# Minibinder design against a Cytobacillus post-transcriptional regulator

The site on this Cytobacillus post-transcriptional regulator mixes aromatic and aliphatic side chains with polar and acidic ones, spread over helices and loops. A binder has to cover the greasy parts without stranding polar groups that would otherwise bond to water. The binding verdicts here come from assessing predicted structures, so structures and outcomes alike are computed, not measured.

Target sequence: MNISHTYDHLRIELQPVLQSKLEEFSLLEYGEVAEQDLWNFLVRKKWKNAVENKKISEIVQDIMAIKVGEYFNYATVESLKGAEFVFDDKDELRELLK

Starting binder, 77 residues: NELSEEEDEDIELLEEKMRKIERQLQKARELLAEVEEEEEDDEKKRKRKRSLSSKINSMKQILNYLKKKKEEAEEEQ

The two are predicted to dock like this:
Amino acid sequence: MNISHTYDHLRIELQPVLQSKLEEFSLLEYGEVAEQDLWNFLVRKKWKNAVENKKISEIVQDIMAIKVGEYFNYATVESLKGAEFVFDDKDELRELLK
Amino acid sequence: NELSEEEDEDIELLEEKMRKIERQLQKARELLAEVEEEEEDDEKKRKRKRSLSSKINSMKQILNYLKKKKEEAEEEQ
């Protein structure tokens, strides 16, 4: 099922900056991160509460400012959620912090 | 408490995450080998191979990142 996002209409225009960020990840020798995975991170995490009137220059800046750690922390959590009968990692983490 | 709800990951936590990802990676590689052994070569098989290969690549990327984080934590110790 395709879940729409406020900035979906800009995705094509944003390709140059998305590809630049993907090349940055590749230069750090983490392999080829897929554009769809980067887009999923943006719309599900970074732009979860996106506003309609944000300027495209600010949206571009959001993409340019992504840190490799920010992306991979998200990717790690999502990978662990995909495990079969795995406990909710957020609940386990909160228990450990108490 | 001045410590944020986001915690600094320690070496033991990083190692546990790495072990979990490594188990997922091993399982994905086994599944890919099973799919490749199937005699049919239709679109369904090709789609499964691409999906598994993509997940394998993603998990390898995550492991490389976690190894770097662990090395950084060890150097600060």

Initially, the binder's first helix lies against target Ser79 and Leu80, while its second covers target Phe72 and the loop from Tyr30 to Val33. Each candidate is compared with the parent, the best design up to that point.

## 1. Q24T

Per the model, Q24T probably impairs recognition of the target. Binder Gln24 hydrogen-bonds to the side chain and backbone of target Ser79, whereas threonine only grazes target Ala83 and Phe87 in a shifted pose. It seems too small to offer much in exchange, and the parent stays.

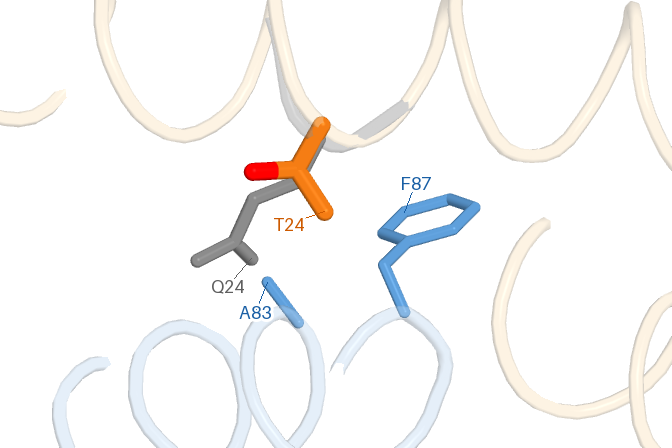
Q24T near target Ala83 and Phe87, with the old binder laid onto the new pose, the old side chain gray, the new one orange and target residues blue. In every panel, a dashed line is a polar contact in that particular model; a bond that most other predictions lack is treated as absent in the text.

## 2. L66Y

L66Y is predicted to be roughly binding-neutral. Binder Leu66 hardly reaches target Thr76, while tyrosine rests against it and forms a hydrogen bond. The pose moves, giving binder Lys68 a salt bridge to target Glu29 but costing binder Gln24 its bonds to target Ser79. These changes may cancel, and the replacement is not kept.

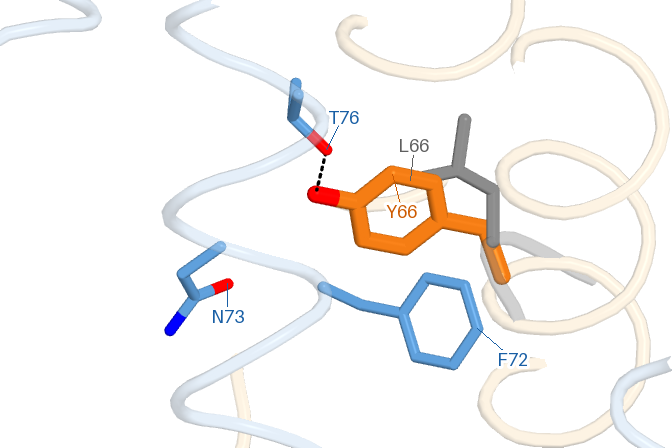
L66Y with target Phe72, Asn73 and Thr76.

## 3. Q61V

In silico, Q61V should raise affinity for the target. Binder Gln61, on the second helix, bonds to the backbone of target Glu32 and touches Val33 and Phe72. Valine keeps Phe72 and settles against target Tyr30 and Gly31. New hydrogen bonds link binder Ser58 to target Asp37 and binder Asn64 to the target Tyr30 backbone. A compact nonpolar group plausibly seats the helix better against this loop. This candidate becomes the parent.

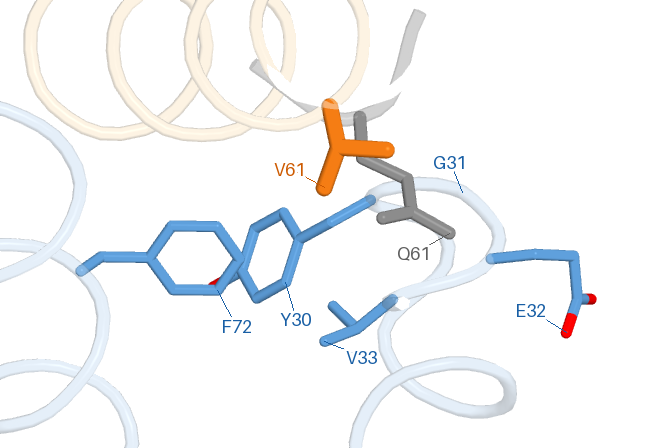
Q61V with target Tyr30, Gly31, Glu32, Val33 and Phe72.

## 4. S58L

Per the model, S58L probably weakens recognition. Binder Ser58 hydrogen-bonds to target Asp37; leucine touches that carboxylate but cannot bond to it. Binder Gln24 also loses contact with target Phe87. Either change could matter in this parent, which is retained.

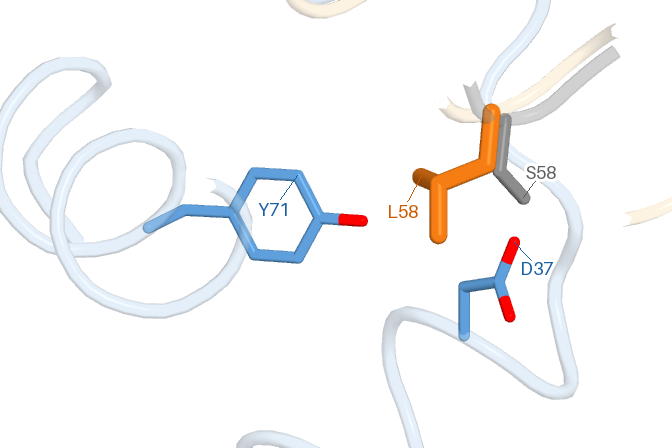
S58L with target Asp37 and Tyr71.

## 5. K27A

K27A is a large predicted loss for binding. Binder Lys27, on the first helix, leans on target Phe87, and with alanine the complex cannot be modelled reliably. Lysine offers a hydrocarbon stem as well as a charge, and alanine removes both. The parent stays.

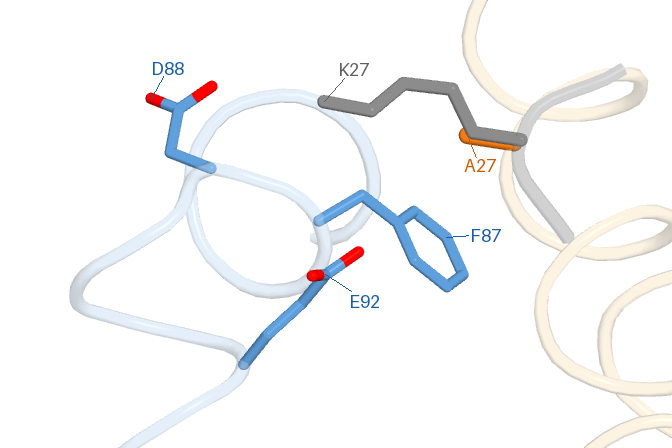
K27A laid onto the earlier design's pose, near target Phe87, Asp88 and Glu92.

## 6. Y65M

In silico, Y65M should lower affinity sharply. Binder Tyr65, on the second helix, contacts target Tyr30, Val68 and Phe72. Methionine gives no trustworthy binding mode and is dropped. Although hydrophobic, it lacks the flat ring and hydroxyl, so greasiness alone seems insufficient.

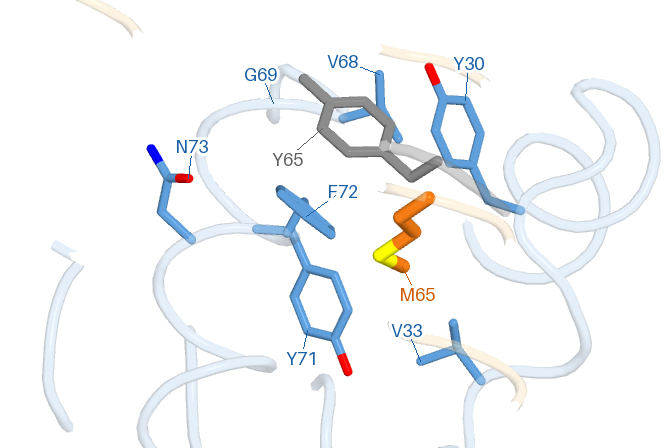
Y65M with target Tyr30, Val33, Val68, Gly69, Tyr71, Phe72 and Asn73.

## 7. K27E

Per the model, K27E probably impairs recognition severely. Unlike binder Lys27, glutamate holds no lasting target contact. The pose shifts, and binder Gln24 leaves target Ala83 and Phe87. Repulsion from target Asp88 and Glu92 may contribute, but neutral alanine also fares badly, suggesting that lysine's reach or positive charge is needed. The parent is unchanged.

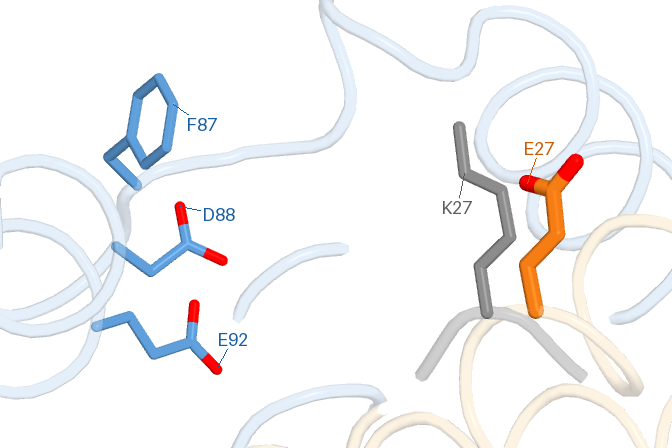
K27E with target Phe87, Asp88 and Glu92.

## 8. Y65D

Y65D is computed to be a heavy loss for binding. It puts a short carboxylate where binder Tyr65 meets target Tyr30, Val68 and Phe72, and no dependable pose emerges. As with methionine, the missing ring is a likely cause, here compounded by a charge in nonpolar surroundings. Tyrosine stays.

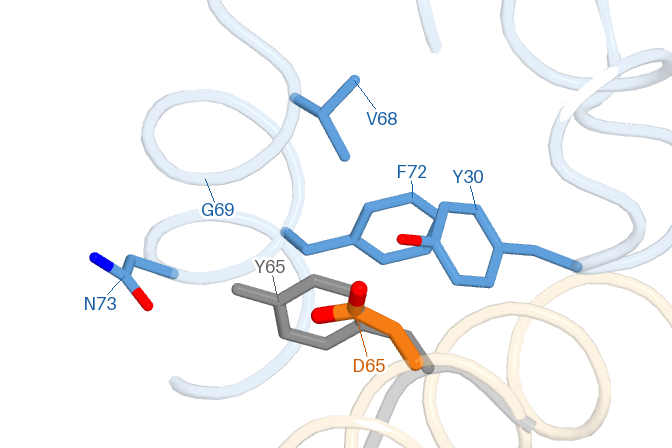
Y65D laid onto the earlier design's pose, near target Tyr30, Val68, Gly69, Phe72 and Asn73.

## 9. E5R+V61I+Y65F

In silico, E5R+V61I+Y65F should greatly reduce affinity. The candidate removes binder Glu5's salt bridge to target Lys67, enlarges binder Val61 beside the target loop, and strips the hydroxyl from binder Tyr65. The resulting pose is too uncertain to interpret, so no single replacement can be blamed. None is kept.

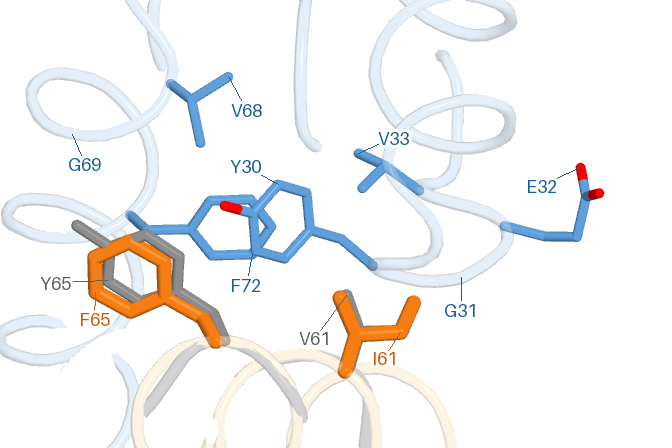
V61I and Y65F with target Tyr30, Gly31, Glu32, Val33, Val68, Gly69 and Phe72.

## 10. K27Y+N64Y+K68F

Per the model, K27Y+N64Y+K68F probably damages recognition badly. Aromatic rings replace binder Lys27, at target Phe87, and binder Asn64 and Lys68, both at target Tyr30. No credible complex results, and the parent stays. Crowding or loss of the asparagine's hydrogen bond could contribute, though losing binder Lys27 might suffice.

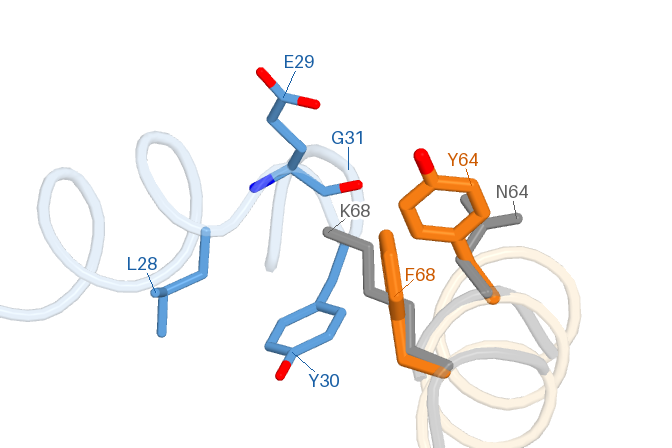
N64Y and K68F laid onto the earlier design's pose, near target Leu28, Glu29, Tyr30 and Gly31.

## 11. Q24M

Q24M is a predicted gain for binding. In this parent, binder Gln24 rests on target Ala83 and Phe87 without its original hydrogen bonds. Methionine keeps both neighbours and adds target Ser79, Leu80 and Leu96. Binder Arg23 also reaches target Leu96, and binder Leu31 meets target Val86. A sizeable nonpolar side chain apparently fills this greasy patch better than glutamine or threonine. Q24M joins Q61V in the new parent.

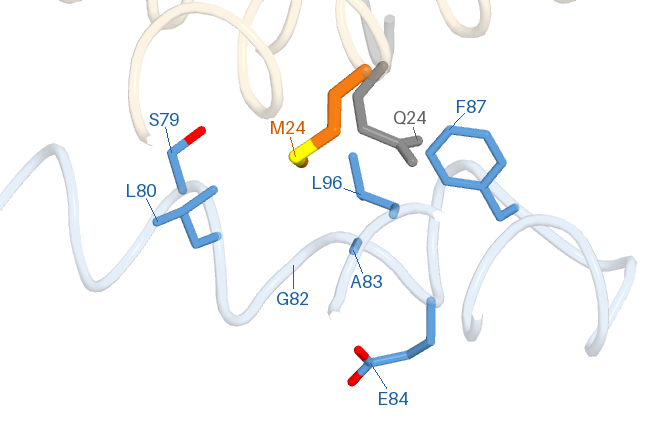
Q24M with target Ser79, Leu80, Gly82, Ala83, Glu84, Phe87 and Leu96.

## 12. K17N+K44V+R48I

In silico, K17N+K44V+R48I should lower affinity substantially. Binder Lys17 only brushes target Thr76, while asparagine meets target Leu80. Binder Lys44 and Arg48 have no stable partners, and their replacements just skim target Leu97, the isoleucine also reaching Leu93. In the shifted pose, binder Lys20 and Arg23 lose target Leu96, and binder Met24 loses target Leu80. The replacements' separate effects are unresolved here, and the parent stays.

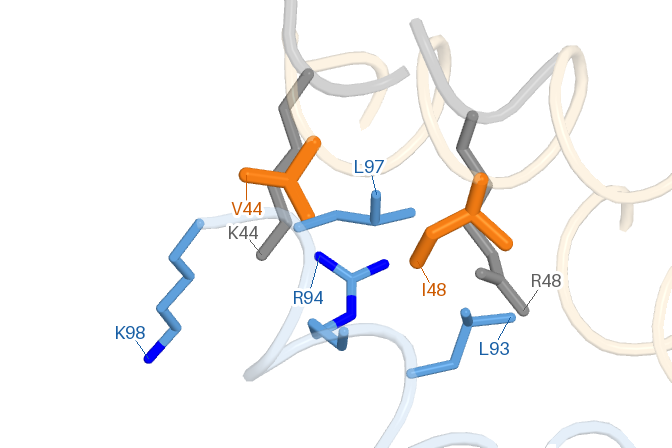
R48I and K44V with target Leu93, Arg94, Leu97 and Lys98.

## 13. R48I

Per the model, R48I alone probably impairs recognition greatly. Binder Arg48, on the second helix, has no persistent contact, whereas isoleucine touches target Glu92. The pose moves again: binder Lys20 and Arg23 leave target Leu96, and binder Met24 leaves target Phe87. This replacement could therefore account for the preceding result, and it is discarded.

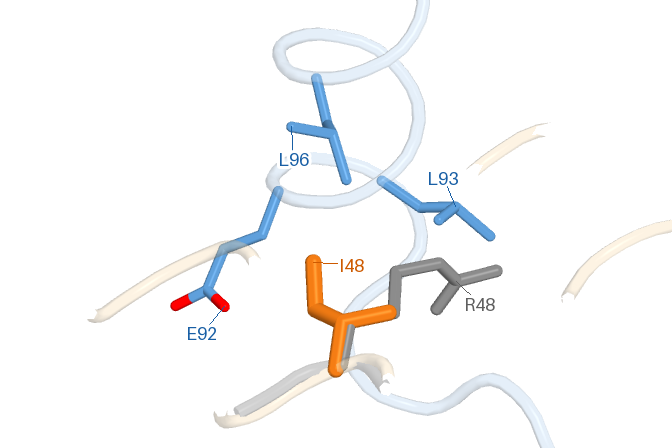
R48I near target Glu92, Leu93 and Leu96, with the old binder laid onto the new pose.

## 14. K17N+M24I+S58L

K17N+M24I+S58L is an expected gain for binding. Binder Asn17 sits against target Thr76, which lysine only grazed. Binder Ile24 retains target Leu80, Ala83 and Leu96 but gives up Ser79 and Phe87. Binder Leu58 again trades a hydrogen bond to target Asp37 for simple contact.

Binder Leu52 and Lys55 now engage target Phe85, which may explain the improvement. No replacement can be credited alone, and S58L's earlier setback suggests that its effect depends on context or is outweighed here. All three enter the new parent.

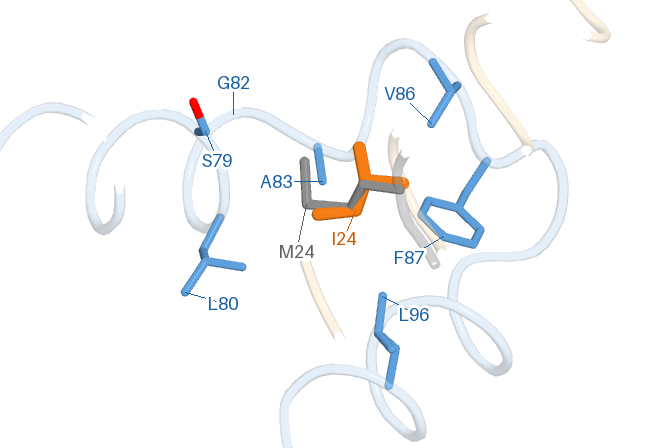
M24I with target Ser79, Leu80, Gly82, Ala83, Val86, Phe87 and Leu96.

## 15. R48I

In silico, R48I should markedly lower this parent's affinity. Neither arginine nor isoleucine holds a target contact, so the contacts do not explain the result. Binder Arg48 may support its helix or attract the acidic target from a distance, and it is retained.

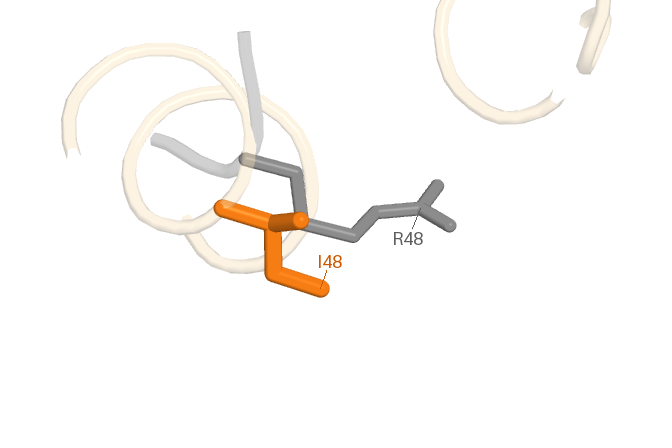
R48I, with no target residue close enough to be drawn.

## 16. L66N

Per the model, L66N probably impairs recognition severely. Both side chains merely brush target Thr76. However, binder Asn57 loses its bond to the target Glu32 backbone and binder Val61 leaves target Tyr30, while binder Asn64 and Lys68 pick up target Glu29. Since tyrosine is tolerated in an earlier parent, binder position 66 may need hydrophobic bulk to keep the helix positioned. The parent stays.

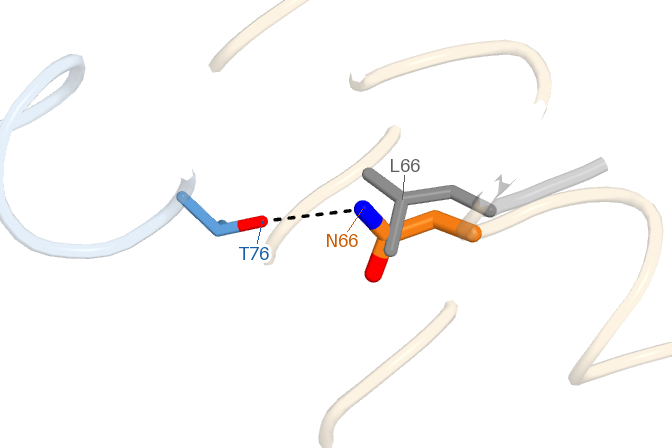
L66N with target Thr76.

## The final design

The best design is candidate 14, carrying K17N, Q24I, S58L and Q61V relative to the start. Its interface is modelled with confidence, and its predicted binding is far better than the starting binder's.

Final sequence: NELSEEEDEDIELLEENMRKIERILQKARELLAEVEEEEEDDEKKRKRKRSLSSKINLMKVILNYLKKKKEEAEEEQ

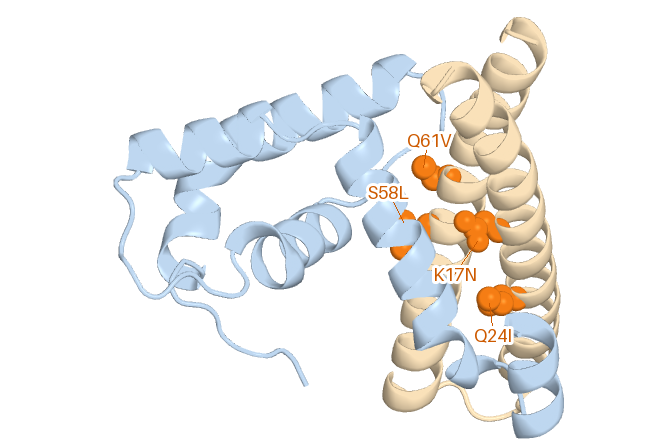
The whole final complex, with the target pale blue, the binder pale orange and side chains that differ from the start as orange spheres.

## What this target wants from a binder

The predictions favor two helices covering two largely nonpolar patches. On the first helix, binder position 24 suits methionine or, in the final combination, isoleucine, against target Leu80, Ala83 and Leu96. Binder position 27 favors lysine, which in the final model lies along target Val86 and Phe87 and pairs with Glu92. Binder Lys20, Ile21 and Arg23 extend this patch.

On the second helix, the predictions favor compact valine at binder position 61 and tyrosine at 65, both against target Tyr30 and Phe72. Binder Ile62 adds nonpolar contact, while binder Asn57 and Asn64 hydrogen-bond to the target loop's backbone.

Within the binder, the models argue against threonine at 24, alanine or glutamate at 27, methionine or aspartate at 65, and leucine at 58 introduced alone. They also disfavor isoleucine at 48 and asparagine at 66, so a residue with little target contact is not necessarily free to change.